# Pairing a minibinder with a strand of LptC

An exposed β-strand poses two chemical problems for a binder: its backbone offers hydrogen bonds that demand precise alignment, and the surrounding side chains mix greasy, polar and charged groups. Here the strand belongs to LptC, the periplasmic protein of the LPS export ABC transporter, from Flammeovirgaceae.

Target sequence: MKNKLISLLLLGAIFGGCQKTKTKKELSLMLDPNTPEYMSKNVVMTVTENTKLNMKMEAALQLRYSDGNEHFPEGIFITTYDPKGEKQSTLVADSAIYYEKEHVYKAMGNVVLIDLNKEQTLETDTLNYNKNNGDIYTDTKVKITADGLITYGTGLKANQHNPDDYEILNVEGSAYID

Starting minibinder, 68 residues: SKREVEVEVQGEGGIELLADLFIEVVEDIVEDAENEEQKEKILEKTKEKAEEALENGESKITVDFEIN

Every structure and outcome here is a computed prediction, not a laboratory measurement.

At the start, the binder's first strand pairs with the target between Val44 and Asn50. A loop then leads into a helix that lies across the target's sheet. Each mutant is compared with the parent sequence, the best design so far, and every swap is in the binder.

## The helix and its neighboring strands

What does E16Q do near the start of the helix? It scores above the parent sequence and is carried forward. Gln16 still rests against target Tyr38, though the backbone hydrogen bond from Glu16 is gone, and binder Asp28 gains a salt bridge to target Lys131. Removing a charge from this acidic helix may help.

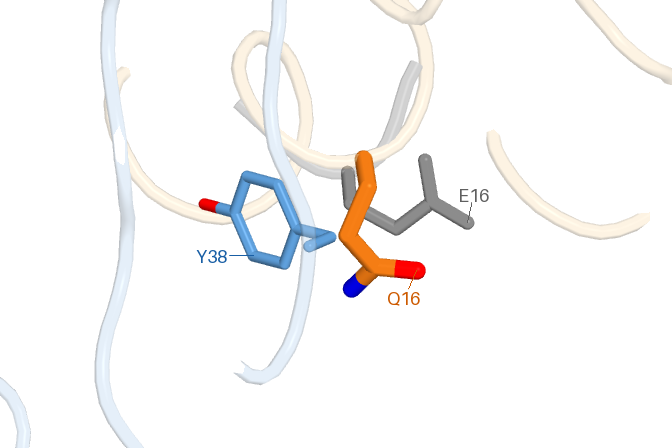
E16Q beside target Tyr38, with the old side chain gray, the new one orange and the target blue. Throughout, dashed lines are the polar contacts of just the one model drawn; the description keeps to bonds found in a majority of the models.

How does R3Q/L17I, in the first strand and helix, fare? It ranks worse. Binder position 3 trades a salt bridge with target Glu49 for a hydrogen bond to Asn50. Ile17 keeps leucine's contact with target Gln62 but loses Val43, and binder Asp20 loses its hydrogen bond to target Tyr38. Either swap could be responsible.

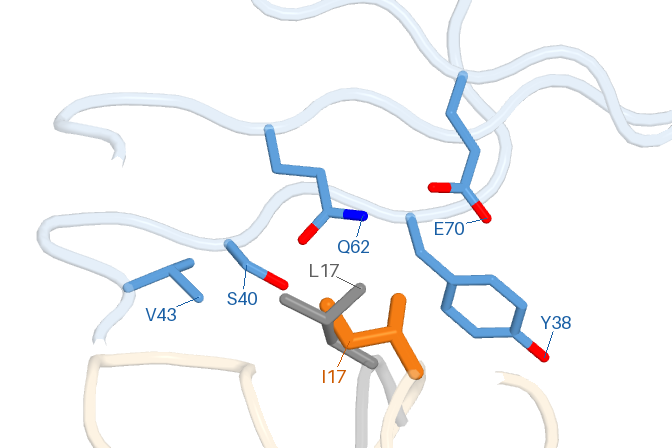
L17I among target Tyr38, Val43 and Gln62.

What about G14V/I67L, in the helix and second strand? This is a predicted gain, and both swaps join the parent sequence. Gly14 only grazes target Ser40, while Val14 also brushes Val43. Position 67 has no lasting contact before or after, so the contacts explain little.

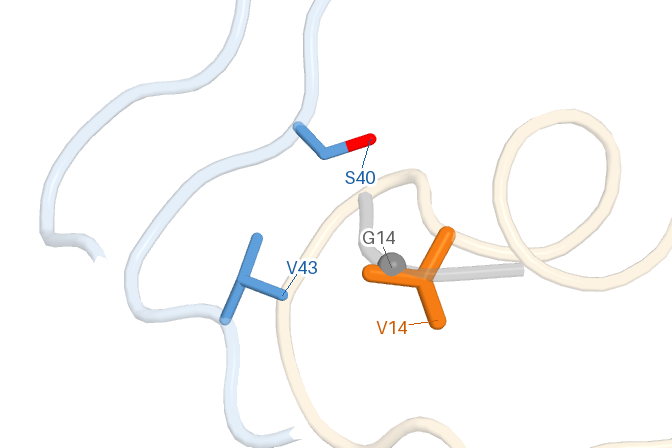
G14V near target Ser40 and Val43.

How does E4K/Q10N/D28Q compare? It ranks about level, so the parent sequence stays. Binder positions 4 and 10 keep their backbone bonds to target Asn50 and Val44. On the helix, Gln28 gives up aspartate's salt bridge to target Lys131 and contact with Leu10, at no evident net cost.

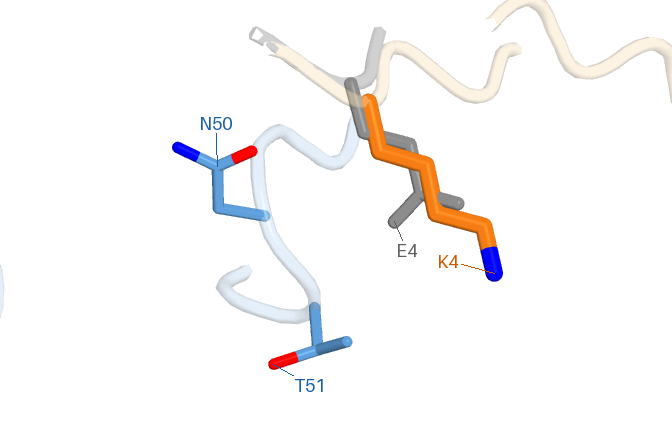
E4K beside target Asn50 and Thr51.

## The middle of the helix and the flanks of the site

What happens with D20F? Predicted affinity is lower. Asp20 hydrogen-bonds to target Tyr38 and forms a salt bridge with Arg64. Phe20 lies against both, and against target Phe15, but this packing apparently cannot replace the polar bonds.

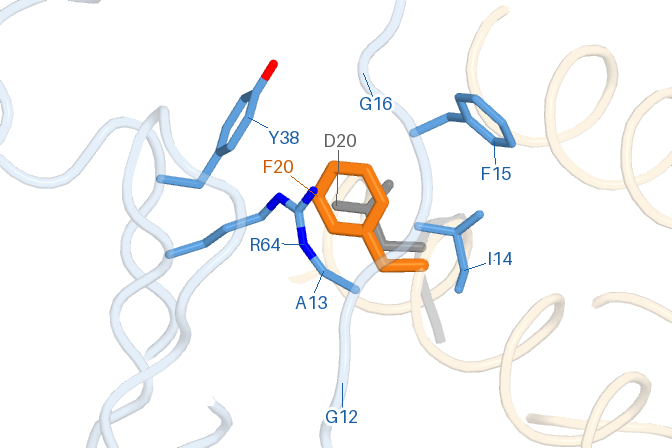
D20F with target Phe15, Tyr38 and Arg64.

What follows from D32Y, in the loop after the helix? The ranking hardly moves, and the swap is dropped. Asp32 skims target His161, whereas Tyr32 hydrogen-bonds to the backbone of target Asn132. The binder settles differently, with its Asp20 pressing against target Arg64, but gains nothing overall.

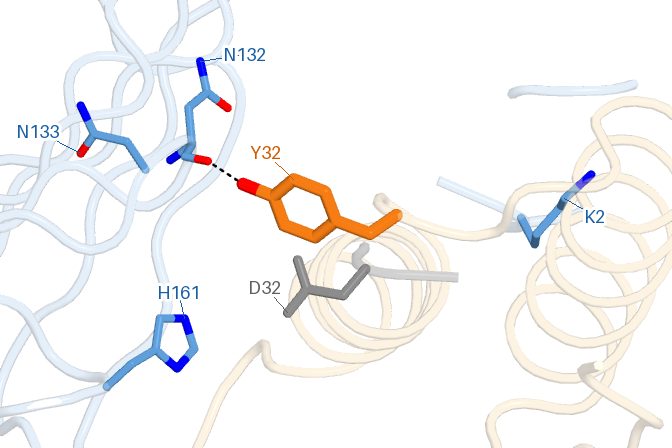
D32Y near target Asn132, Asn133 and His161.

Where does the strand swap E6Q rank? It roughly ties with the parent sequence, which is retained. Both residues bond to target Thr48 through the backbone, which needs no side-chain charge. Elsewhere, binder Asp20 leans on target Arg64, while binder Glu24 approaches the like-charged target Glu100.

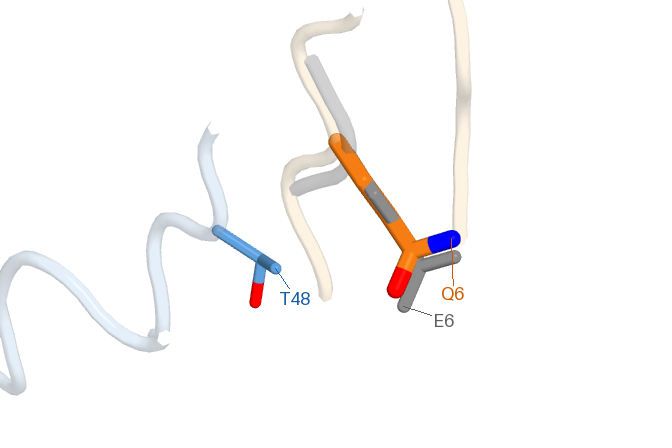
E6Q opposite target Thr48.

What does combining L17I/D20F do? The mutant scores below the parent sequence. Ile17 touches target Tyr38 and Gln62 but leaves Val43, which binder Val14 now meets. Phe20 again replaces polar bonds to target Tyr38 and Arg64 with packing, which may be enough to explain the result.

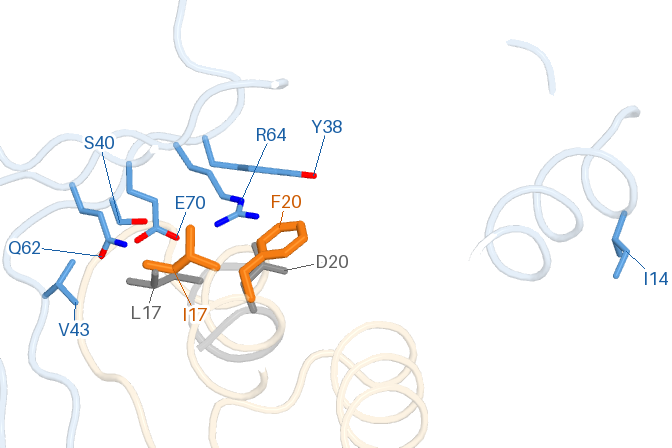
L17I/D20F among target Tyr38, Val43, Gln62 and Arg64.

And E4N/D20F? It is a predicted loss. Asn4 preserves the backbone bonds to target Asn50, while Phe20 contacts target Tyr38 and Arg64 without aspartate's polar bonds. Since D20F also ranks worse alone, it is the likelier cause.

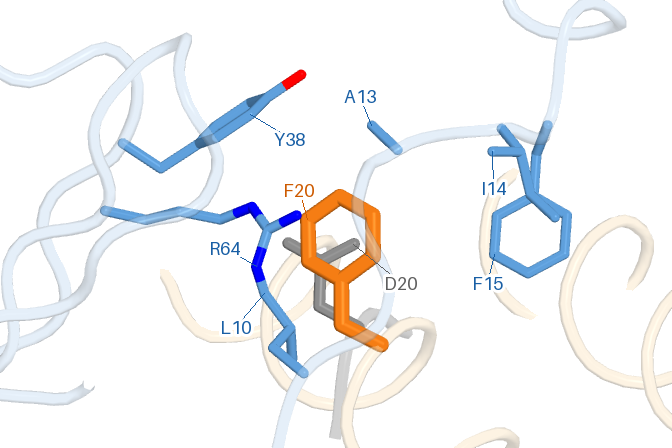
D20F with target Ile14, Phe15, Tyr38 and Arg64.

## The connecting loop and the paired strand

What does G13W do in the loop before the helix? It ranks far worse. Gly13 makes a backbone hydrogen bond to target Ser40, but the mutant cannot be placed reliably on the target. Tryptophan may be too bulky for this turn.

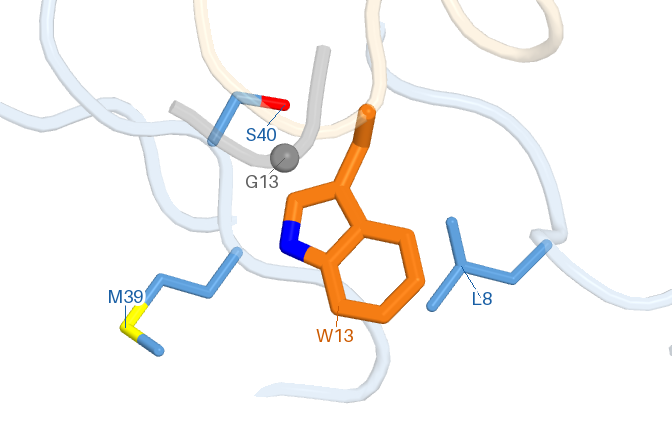
G13W near target Leu8, Met39 and Ser40.

How does E6D/G13S fare? Predicted affinity is much lower. Yet Asp6 keeps the backbone bond to target Thr48, and Ser13 the one to target Ser40, so the contacts do not explain the drop. Aspartate's low preference for strands might contribute, but neither swap is tested alone.

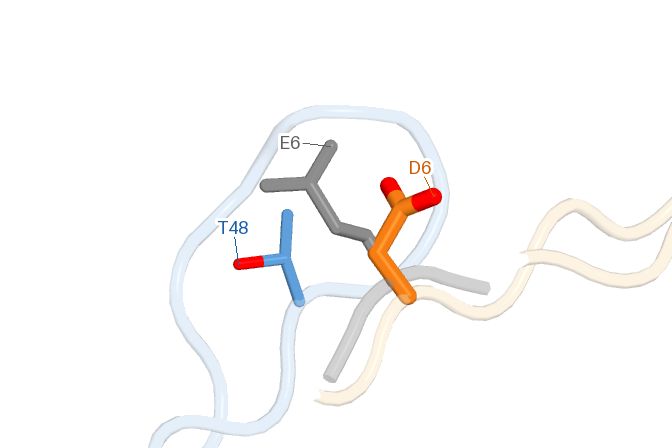
E6D opposite target Thr48.

What comes of V7L/D20N? A large predicted loss follows. Val7 nestles against target Met45 and Val47, whereas Leu7 keeps only Met45. Neutral Asn20 cannot form the salt bridge and merely brushes target Tyr38 and Arg64. Both the greasy patch and the polar one appear to suffer.

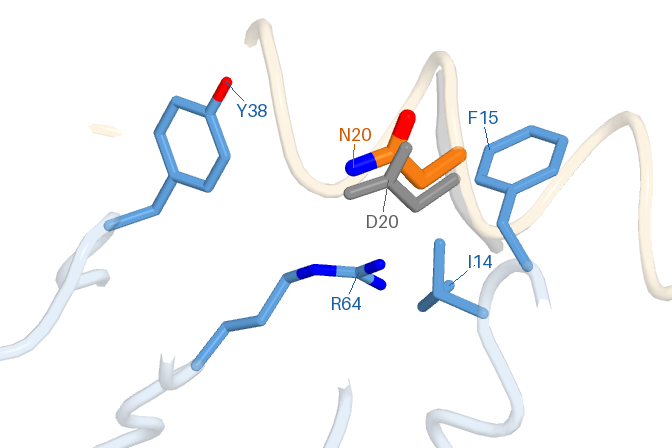
D20N beside target Tyr38 and Arg64.

Where does R3M/E6R/E31N land? It scores far below the parent sequence. Met3 touches target Glu49 without arginine's salt bridge, Arg6 retains the backbone bond to target Thr48, and Asn31 loses faint contacts with target Lys131 and Asn132. The binder also moves: its Val7, Gly13 and Gln16 lose their respective contacts with target Met45, Ser40 and Tyr38. New hydrogen bonds to target Met39 and Asn42 apparently do not compensate.

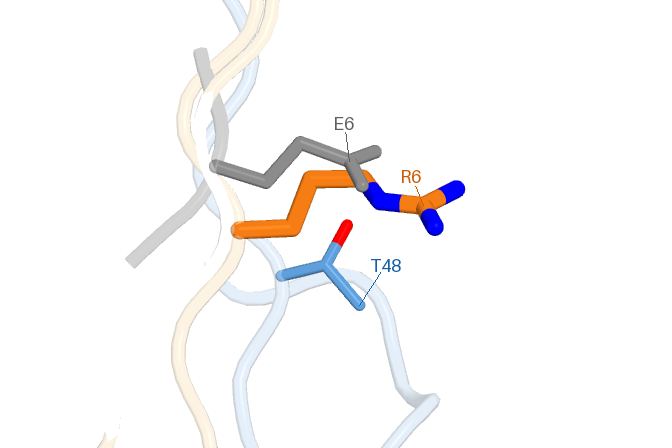
E6R opposite target Thr48.

What is the effect of G11Q/L17H/D32Q? The mutant ranks far worse, and no dependable binding arrangement emerges. In the parent sequence, loop residues Gly11 and Asp32 hardly meet the target, while Leu17 sits against target Val43 and Gln62. A polar histidine may fit poorly there, although losing a flexible glycine could also matter.

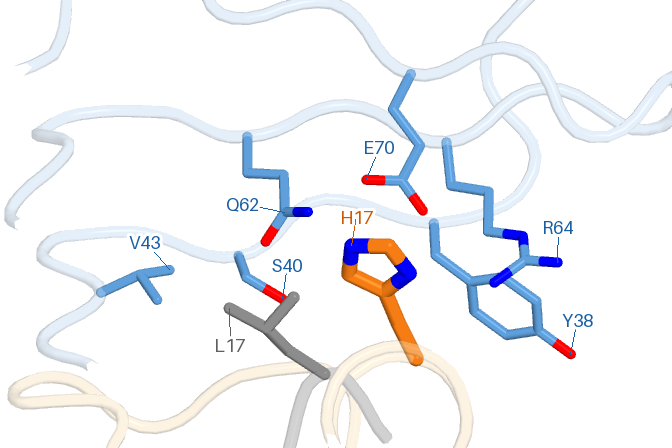
L17H among target Tyr38, Val43, Gln62 and Arg64.

How does E4R/E6Y/D32L compare? Its predicted affinity is lower. The backbone bonds to target Asn50 and Thr48 survive, and Tyr6 adds packing against Thr48, while Leu32 loses a glancing contact with target His161. The binder repositions, again losing the contacts of its Val7, Gly13 and Gln16 with target Met45, Ser40 and Tyr38, which may outweigh the additions.

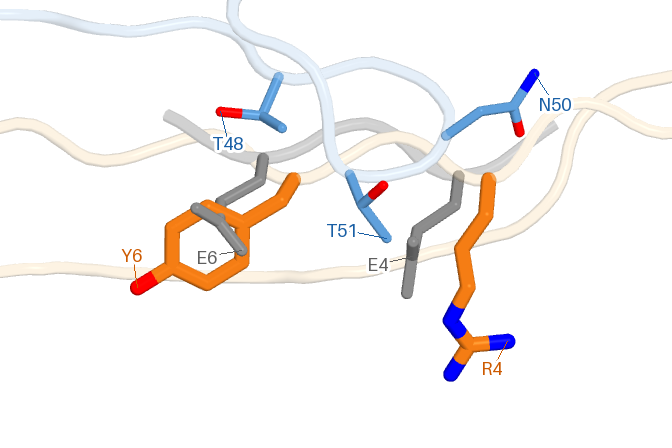
E4R/E6Y along target Thr48, Asn50 and Thr51.

## Strand and helix across the target's sheet

What does Q10W/E27Q bring? It scores about the same, and neither swap is kept. Trp10 retains the backbone bond to target Val44 and lays its ring over Val44 and Thr46. Binder position 27 has no persistent contact in either parent or mutant. Covering more surface need not improve a design.

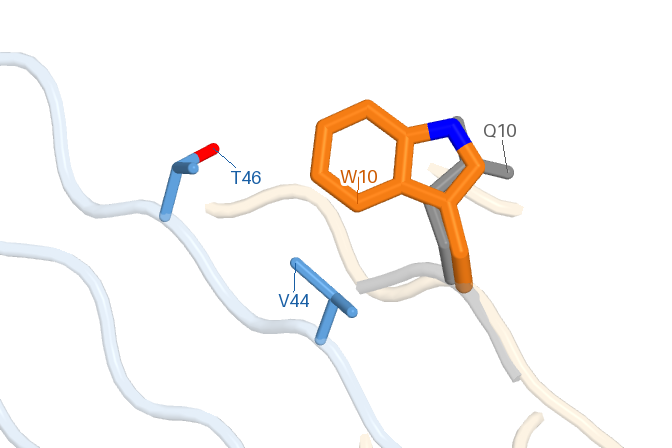
Q10W beside target Val44 and Thr46.

What happens with E4N/G13N/L21N? It ranks better and becomes the parent sequence. Asn4 keeps the backbone bonds to target Asn50, and Asn21 lies against target Met45 as leucine does. Asn13 keeps the bond to target Ser40 and adds one to the backbone of Met39. Binder Asp20 also gains packing with target Arg64, though binder Glu24 nears target Glu100. Asparagine suits many turns that glycine occupies, so Asn13 and its extra bond are a plausible cause, but no mutant isolates that swap.

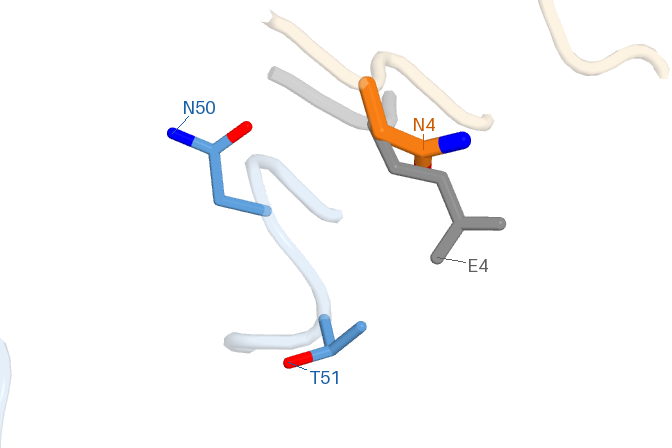
E4N beside target Asn50 and Thr51.

How does V5N/L17T/N21V fare? It is a large predicted loss, with no trustworthy placement on the target. In the parent sequence, Val5 grazes target Thr48, Leu17 fits against target Tyr38, Val43 and Gln62, and Asn21 meets target Met45. The shorter, polar Thr17 may leave its site underfilled, but the three effects cannot be separated.

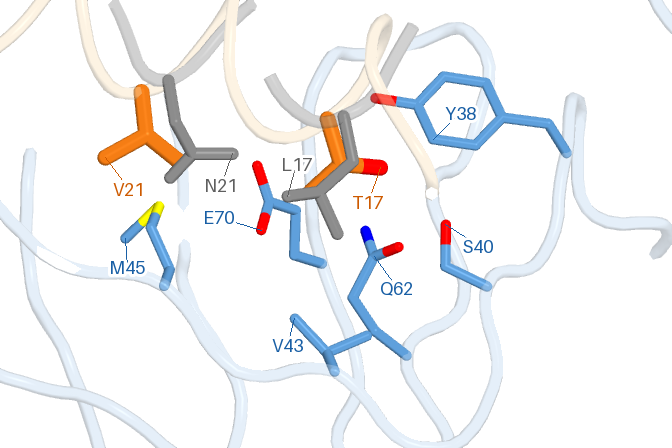
L17T/N21V laid onto the parent's pose, near target Tyr38, Val43, Met45 and Gln62.

## The whole interface

The best design carries E4N/G13N/G14V/E16Q/L21N/I67L. It ranks far better than the start, and its interface is predicted with confidence.

Its sequence: SKRNVEVEVQGENVIQLLADNFIEVVEDIVEDAENEEQKEKILEKTKEKAEEALENGESKITVDFELN

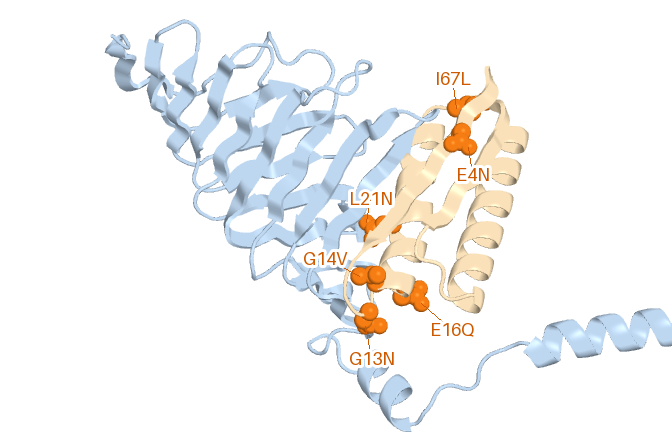
The final complex, with the target pale blue, the binder pale orange and side chains that differ from the start as orange spheres.

The predictions favor a binder strand whose positions 4, 6, 8 and 10 pair through the backbone with target Asn50, Thr48, Thr46 and Val44. Side chains at 4 and 10 can vary. Position 6 accepts glutamate or glutamine, while its other replacements appear only in combinations that rank worse. The best design also keeps a positive Arg3 opposite target Glu49, a compact, greasy Val7 against target Met45 and Val47, and Val25 on that same target valine.

On the helix, the clearest preference is for aspartate at 20, facing target Tyr38 and Arg64. Neutral glutamine is favored over glutamate at 16, and either leucine or asparagine at 21 can meet target Met45. Leucine at 17 appears worth keeping, since every mutant replacing it ranks worse, although all carry other swaps. In the loop, position 13 accommodates glycine or asparagine.

The predictions argue against tryptophan at 13, phenylalanine at 20, and combinations that pull the binder's strand, loop and helix off their contacts with target Met45, Ser40 and Tyr38.